Designing a minibinder against a leopard gecko galectin

The surface this binder covers is formed by two strands of a galectin from Eublepharis macularius, one near each end of the chain, and an adjoining loop. The binder, 78 residues long, starts with its second strand paired to the target's last strand and its helix lying against the first.

Target sequence: MANTLLIKNLKKDANSIQVMGNLTRGAKGFTLSLGADASNLLICFKPDLTNGVILCKYKTGGKDGPEMSYPSSSFTPGTAAKMSFSFIGTEVDTQVTVTLPDNTQFQFNSQVNLDYIAYILVEGDFVVQSVTMA

Starting binder: DDRFAQIKDISIELKDGRVYIKLKYREIEGENDLDSDGEWQDASVTYNKNLEIEDKENWDLPSSQKEAFREIARSFFQ

The predicted pose of the binder on its target:
Amino acid sequence: MANTLLIKNLKKDANSIQVMGNLTRGAKGFTLSLGADASNLLICFKPDLTNGVILCKYKTGGKDGPEMSYPSSSFTPGTAAKMSFSFIGTEVDTQVTVTLPDNTQFQFNSQVNLDYIAYILVEGDFVVQSVTMA
Amino acid sequence: DDRFAQIKDISIELKDGRVYIKLKYREIEGENDLDSDGEWQDASVTYNKNLEIEDKENWDLPSSQKEAFREIARSFFQ
Repeated sequence: MANTLLIKNLKKDANSIQVMGNLTRGAKGFTLSLGADASNLLICFKPDLTNGVILCKYKTGGKDGPEMSYPSSSFTPGTAAKMSFSFIGTEVDTQVTVTLPDNTQFQFNSQVNLDYIAYILVEGDFVVQSVTMA
Repeated sequence: DDRFAQIKDISIELKDGRVYIKLKYREIEGENDLDSDGEWQDASVTYNKNLEIEDKENWDLPSSQKEAFREIARSFFQ
């Protein structure tokens, strides 16, 4: 059926999250969302393999923040992929460092401040094999 | 069940049709007792595709937290 992983209601203070899994054959994209719940997302991480970009936004109170675009070719259909997200909060925002499968990194500034990550949703052409939260 | 536990270092893996969960936890006095100096315990559980426990070690978390992990295992099988 749909390639979906949902984690919710996990009360845990996390400084980093690593996700490993497999892109399906012919994969065109997937979305990995991290936050408190479906309406409050620190980051919505969306690799678009068709266009060779990664789209990122945050969500607060059900309302999307600005969508940022980062060029990337680190996701190859039919292969294993590892990515990680580390978080450094300030008084007003959270800096998310995204580490891609080829170990390159980019920074995404989220206007969402969370005490903990309680919600992980993965949708699309990516089958999750492991999640590690430290 | 009215116990509280802090949890850290969570690892969840789907392998060979099973979900393996490993973590560290410690009991705390109340939901907001984050300054506890108690010892961290290693704990683990393995679920099969029917969400039956096939193996466990120190899997004595408060019931609500155990149920949350069972729901996570369900999601890996979908």

All structures and effects on binding here come from computation, so read them as plausible estimates and not as measurements. Each variant is compared with the parent sequence, the best design up to that point. Mutations always refer to the binder.

Variant 1. What does I12H/L14T do in the binder's second strand? Result: It is predicted to weaken binding greatly. In the parent, I12 and L14 make backbone hydrogen bonds to target V131 and Q129, but the variant cannot be placed reliably. Losing both hydrophobic side chains may unsettle the strand, though their effects cannot be separated.

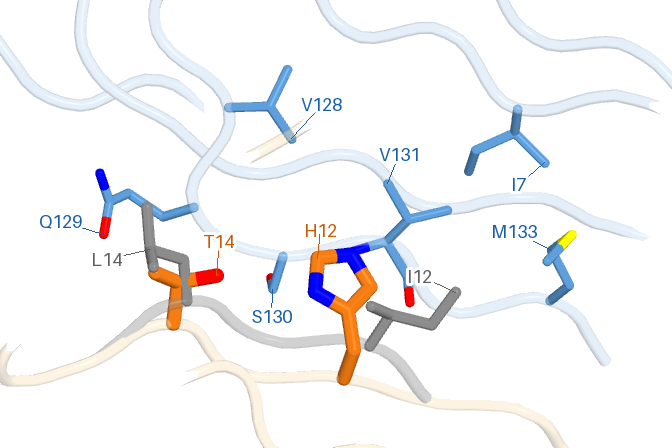
I12H/L14T laid onto the parent's pose near target V131 and Q129, with old side chains gray, new ones orange and target residues blue. The close-ups each come from a single predicted structure, whose polar contacts are dashed; the description keeps to bonds found in a majority of the models.

Variant 2. How does K8A/S75K, in the first strand and the helix, fare? Result: The pair is predicted to weaken binding. Binder K8 only grazes target K12, whereas S75 rests against target L6 and hydrogen-bonds to its backbone. The variant's position is uncertain, but a long lysine may fit poorly where a small hydroxyl sits.

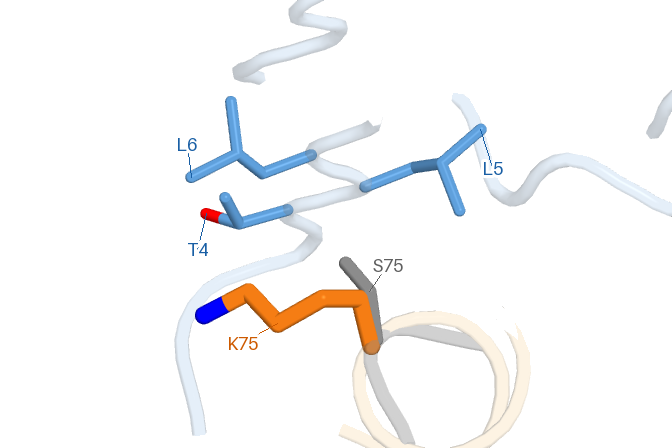
S75K laid onto the parent's pose beside target T4, L5 and L6.

Variant 3. What follows from I12E/F69M, in the second strand and the helix? Result: Weaker binding is predicted. The parent pairs I12 with target V131 and sets F69 against target L10, while the variant has no dependable placement. A charge in hydrophobic surroundings could be responsible, as could the loss of the ring.

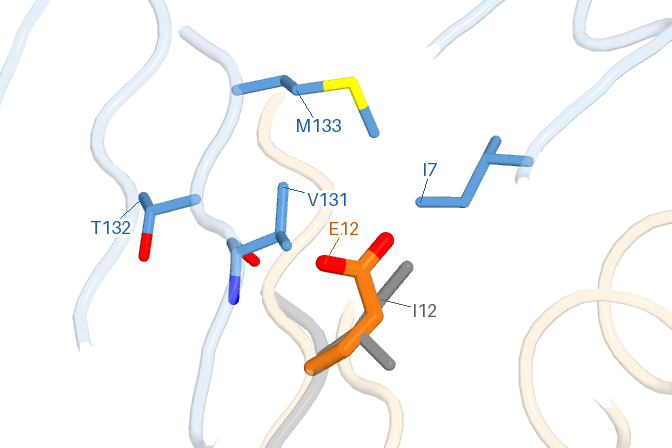
I12E laid onto the parent's pose near target I7, V131 and M133.

Variant 4. What about F69I alone? Result: This helix mutation is predicted to weaken binding. The F69 ring covers target L10, and with isoleucine the complex is no longer modelled with confidence. Both residues are hydrophobic, so the ring's reach or flat shape probably matters.

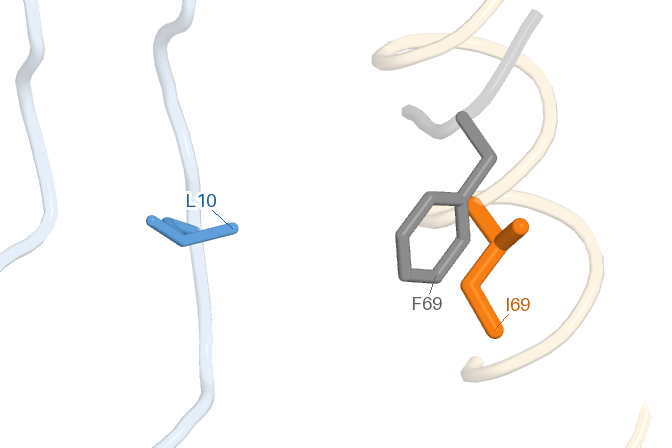
F69I beside target L10.

Variant 5. What happens with D9N/S11H, at the start of the second strand? Result: The pair is predicted to strengthen binding greatly. Binder D9 and S11 only brush the target's last strand. Now N9 makes a backbone hydrogen bond to target M133, and H11 hydrogen-bonds to target T132. Histidine's longer reach and an extended strand pairing may both help. This becomes the parent sequence.

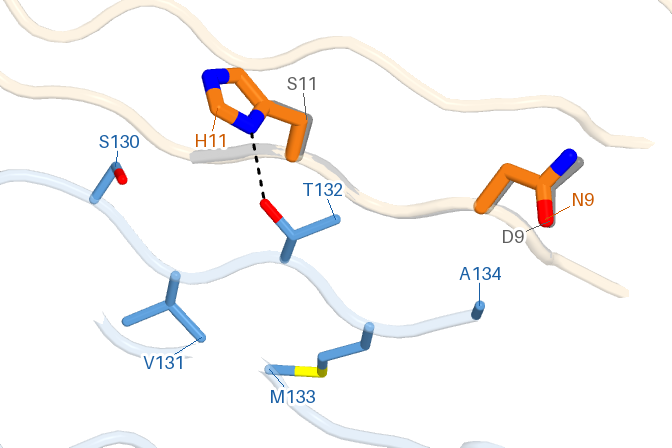
D9N/S11H alongside target T132, M133 and A134.

Variant 6. How do two valines, I12V/E13V, suit the second strand? Result: They are predicted to weaken binding sharply. V12 keeps the backbone bond to target V131, and V13 still lies against target S130. Binder H11 and F76 gain packing on target T132 and V131, while binder I10 loses target L10. These small shifts do not explain so large a drop.

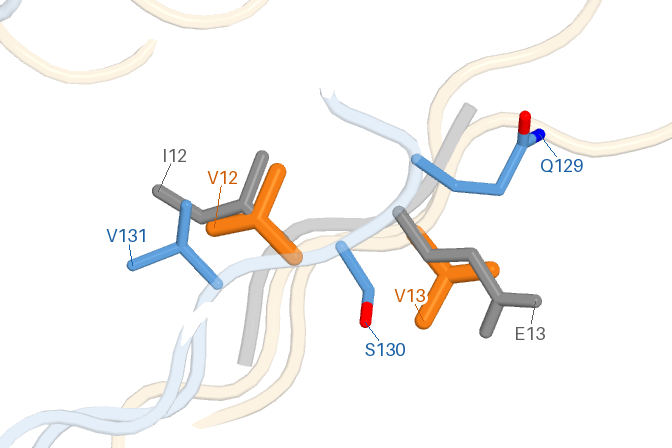
I12V/E13V opposite target Q129, S130 and V131.

Variant 7. What does E13S/L14F do further along that strand? Result: Much weaker binding is predicted. S13 still meets target S130, and F14 keeps the backbone bond to target Q129. However, binder S75 loses its hydrogen bond to target L6, perhaps because the bulky ring nudges the helix.

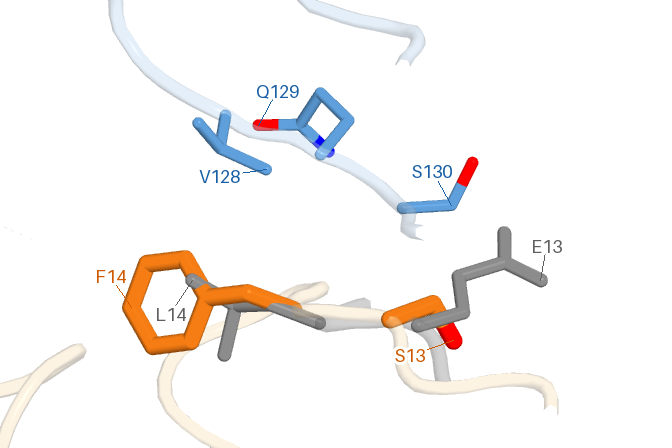
E13S/L14F near target V128, Q129 and S130.

Variant 8. What if the mutations are L14F/I72L, in the strand and the helix? Result: This pair is predicted to weaken binding greatly. The parent's L14 pairs with target Q129 and its I72 touches target I7, but the variant finds no convincing position. F14 is common to this variant and the previous one, which casts suspicion on it without isolating it.

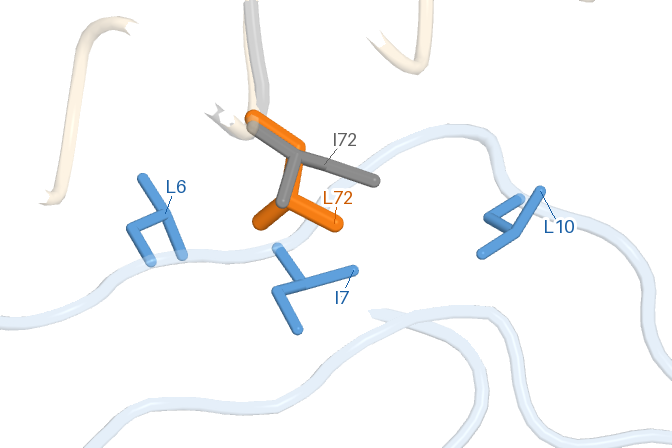
I72L laid onto the parent's pose near target L6, I7 and L10.

Variant 9. How does the conservative pair K8R/I10V fare in the two strands? Result: It is predicted to weaken binding. R8 gives up a faint contact with target K12. V10 keeps its backbone bond and packing with target M133 but no longer reaches target L10 or K12, so valine may be too short here.

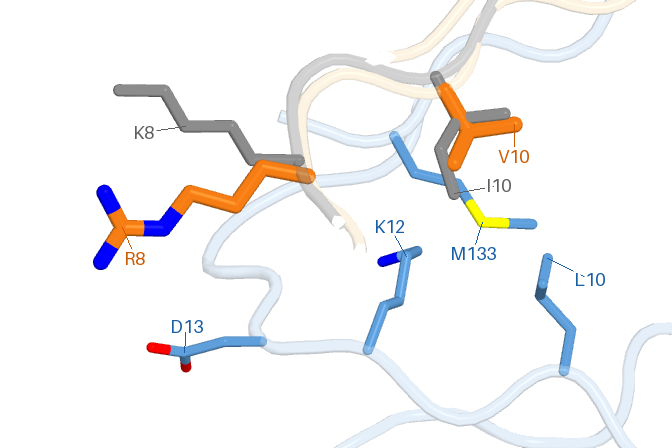
K8R/I10V near target L10, K12 and M133.

Variant 10. What comes of E13T/S75Y, in the strand and the helix? Result: Binding is predicted to weaken considerably. T13 stays against target S130. Y75 leans on target L6 but lacks serine's hydrogen bond to that backbone, a loss the added ring apparently does not repay. T13 may also contribute.

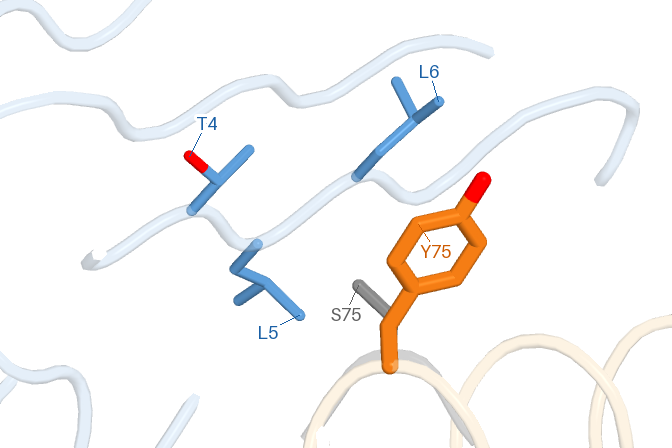
S75Y beside target T4, L5 and L6.

Variant 11. What does I7L do in the binder's first strand? Result: It is predicted to strengthen binding. Binder I7 only grazes target K12, while leucine lightly touches target L10, K11 and K12. Binder I10 meanwhile loses its contact with target L10. Leucine may fit the loop better, though such light contacts are thin evidence. I7L joins the parent sequence.

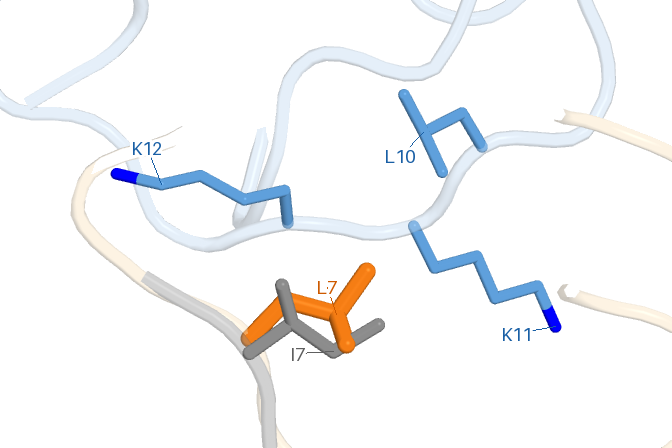
I7L facing target L10, K11 and K12.

Variant 12. How does L14K/L34Y, in the second strand and a loop, compare? Result: Stronger binding is predicted. K14 preserves the backbone bond to target Q129, and position 34 has no lasting target contact before or after. Binder E13 now lies against Q129 and hydrogen-bonds to it, so the benefit may be indirect. Both mutations are carried forward, with the credit unresolved.

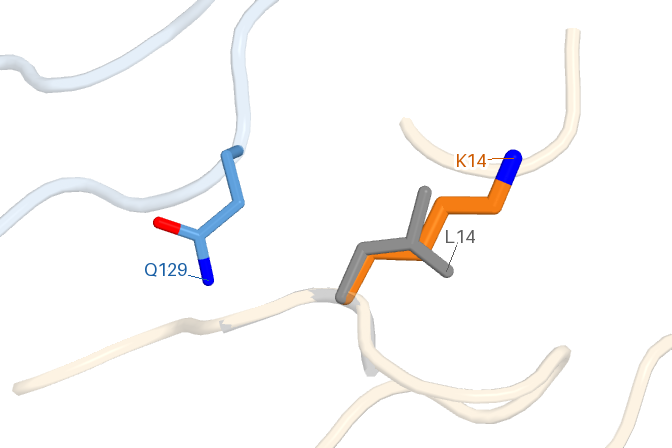
L14K beside target Q129.

Variant 13. What is the effect of I10T/E13W in the second strand? Result: The pair is predicted to weaken binding. T10 holds on to target M133 but loses target K12, as the similarly short valine did. W13 touches target S130 but gives up glutamate's hydrogen bond and packing with target Q129. Either change could matter.

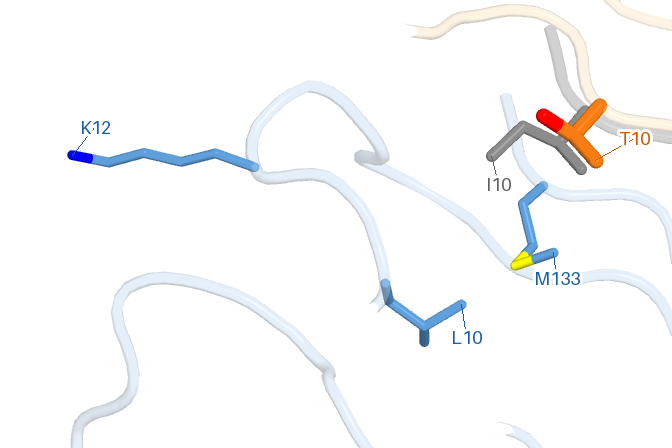
I10T near target L10, K12 and M133.

Variant 14. What about I10P/H11T in the same strand? Result: It is predicted to weaken binding severely. P10 retains the contacts with target K12 and M133, but T11 only skims target V131 and T132, losing histidine's hydrogen bond. Binder E13 also parts from target Q129. Threonine may be too short, and proline, which lacks a backbone NH, may distort the strand.

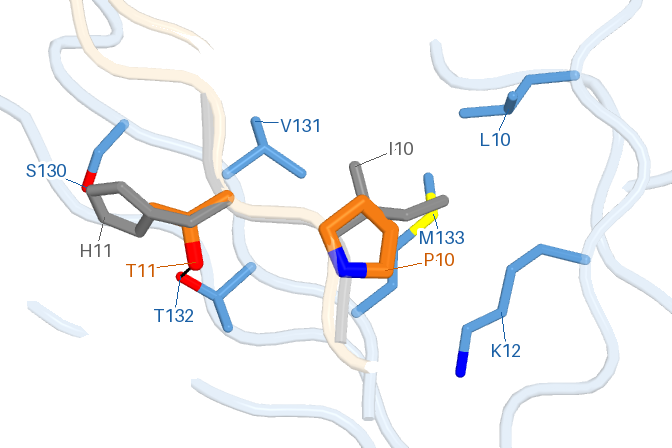
I10P/H11T near target K12, T132 and M133.

Variant 15. How does I12L/I72A, in the strand and the helix, fare? Result: Predicted binding is essentially unchanged. L12 keeps the backbone bond to target V131 and now reaches target I7, which A72 still touches. Binder A68 and S75 gain contacts with target L10 and L5. Leucine and a closer helix may make up for the smaller alanine. The parent sequence stays.

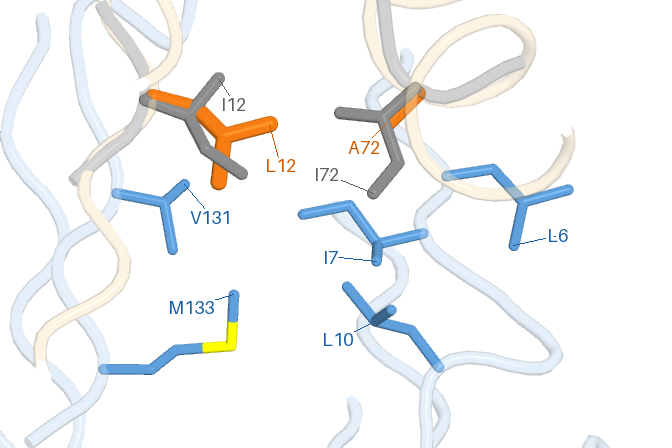
I12L/I72A around target I7 and V131.

Variant 16. What does Y34N/S75I do in the loop and the helix? Result: It is predicted to weaken binding greatly. N34 gains a hydrogen bond to target K11. I75, however, trades the bond and packing with target L6 for contact with target N3 and L5, and binder E13 loses packing with target Q129. The missing serine hydroxyl is a plausible cause.

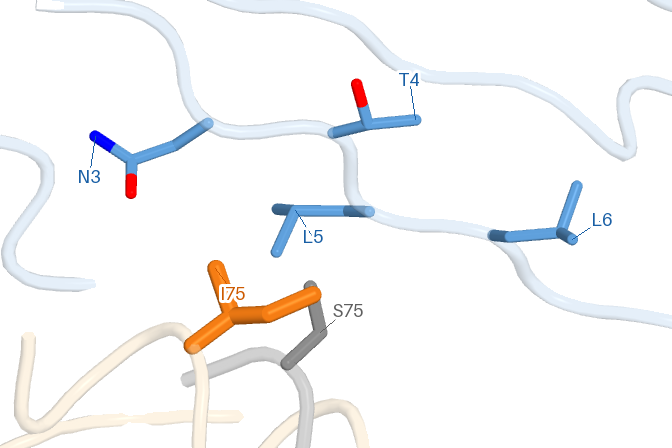
S75I near target N3, L5 and L6.

Variant 17. What happens with N9M, just before the second strand? Result: It is predicted to leave binding about the same. M9 loses the backbone bond to target M133 and only brushes that residue and target K12, while binder N32 gains a hydrogen bond to target K11. Asparagine thus seems replaceable, but the parent sequence keeps it.

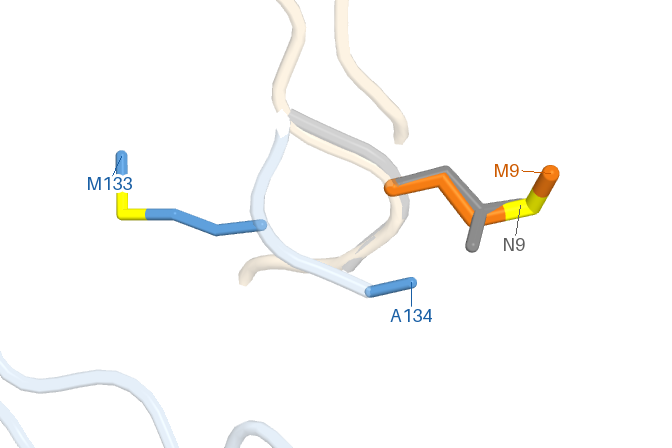
N9M beside target M133 and A134.

Variant 18. How does the aromatic pair Y34F/F76W, in the loop and the helix, compare? Result: Far weaker binding is predicted. F34 now touches target N9, and W76 leaves target L5 to lie over target V128, S130 and V131. The binder shifts, bringing its I72 onto target L5 but pulling its I10 from target K12 and its E13 from target Q129. Tryptophan may be too large for the site.

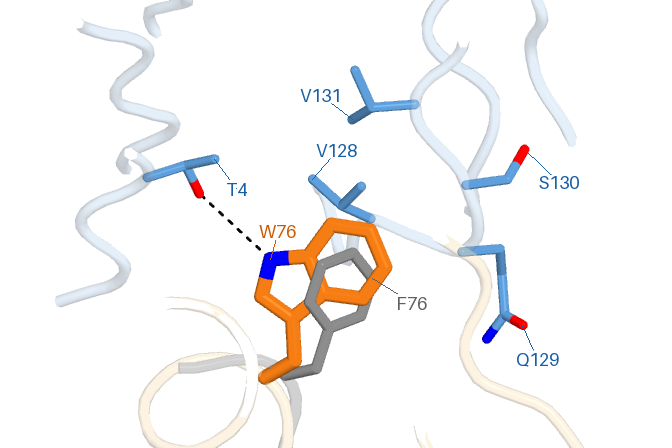
F76W near target V128, S130 and V131, with the old binder laid onto the new pose.

Variant 19. What does E13Q do in the second strand? Result: No clear change in binding is predicted. Q13 stays against target S130 but loses the hydrogen bond and packing with target Q129, while binder F76 and S75 pick up contacts with target Q129 and L5. Neither the charge nor that bond appears essential, so the bond's loss alone probably does not explain earlier drops. The parent sequence is retained.

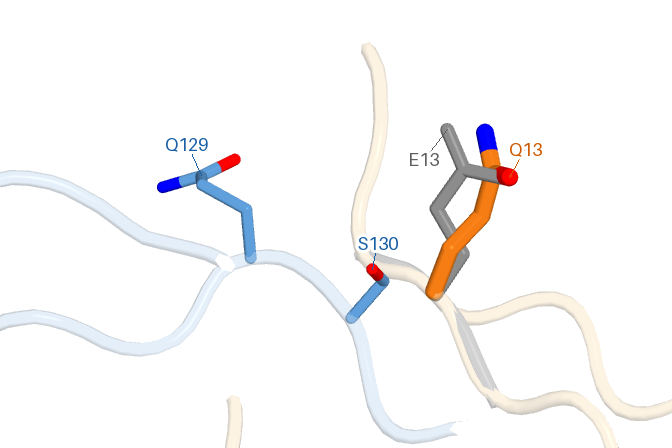
E13Q beside target Q129 and S130.

The best design is variant 12, which carries I7L/D9N/S11H/L14K/L34Y. Its interface is modelled with confidence, and it is predicted to bind far more strongly than the starting binder.

Final binder: DDRFAQLKNIHIEKKDGRVYIKLKYREIEGENDYDSDGEWQDASVTYNKNLEIEDKENWDLPSSQKEAFREIARSFFQ

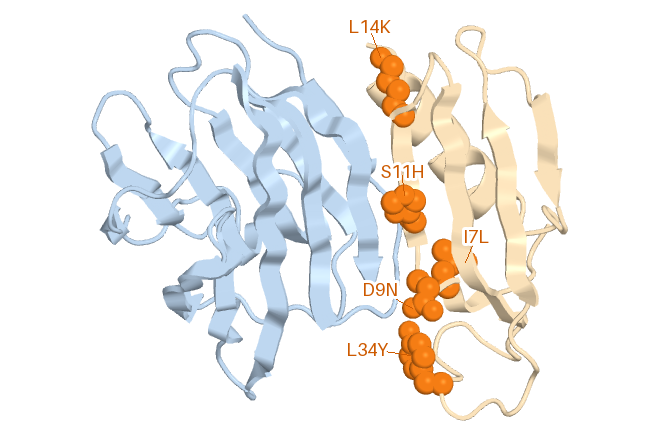
The final complex, with the target pale blue, the binder pale orange and side chains that differ from the start as orange spheres.

The predictions favor a binder strand whose positions 10, 12 and 14 pair through the backbone with target M133, V131 and Q129. Along it, they favor isoleucine at 10, histidine at 11 to reach target T132, isoleucine or possibly leucine at 12, glutamate or glutamine at 13 over target S130, and lysine at 14. Position 9 accepts asparagine or methionine. Facing the target's loop, leucine is preferred at binder position 7, and binder E31 forms an untested salt bridge with target K11.

On the helix, the predictions favor F69 over target L10, a nonpolar residue at 72 against target I7, a small serine at 75 to bond with the backbone of target L6, and F76 against target L5 and V128. They disfavor isoleucine at 69, shorter side chains or proline at 10, polar residues at 12, phenylalanine at 14, large residues at 75 and tryptophan at 76. Only the first of these was tested alone, so the others remain inferences from paired mutations.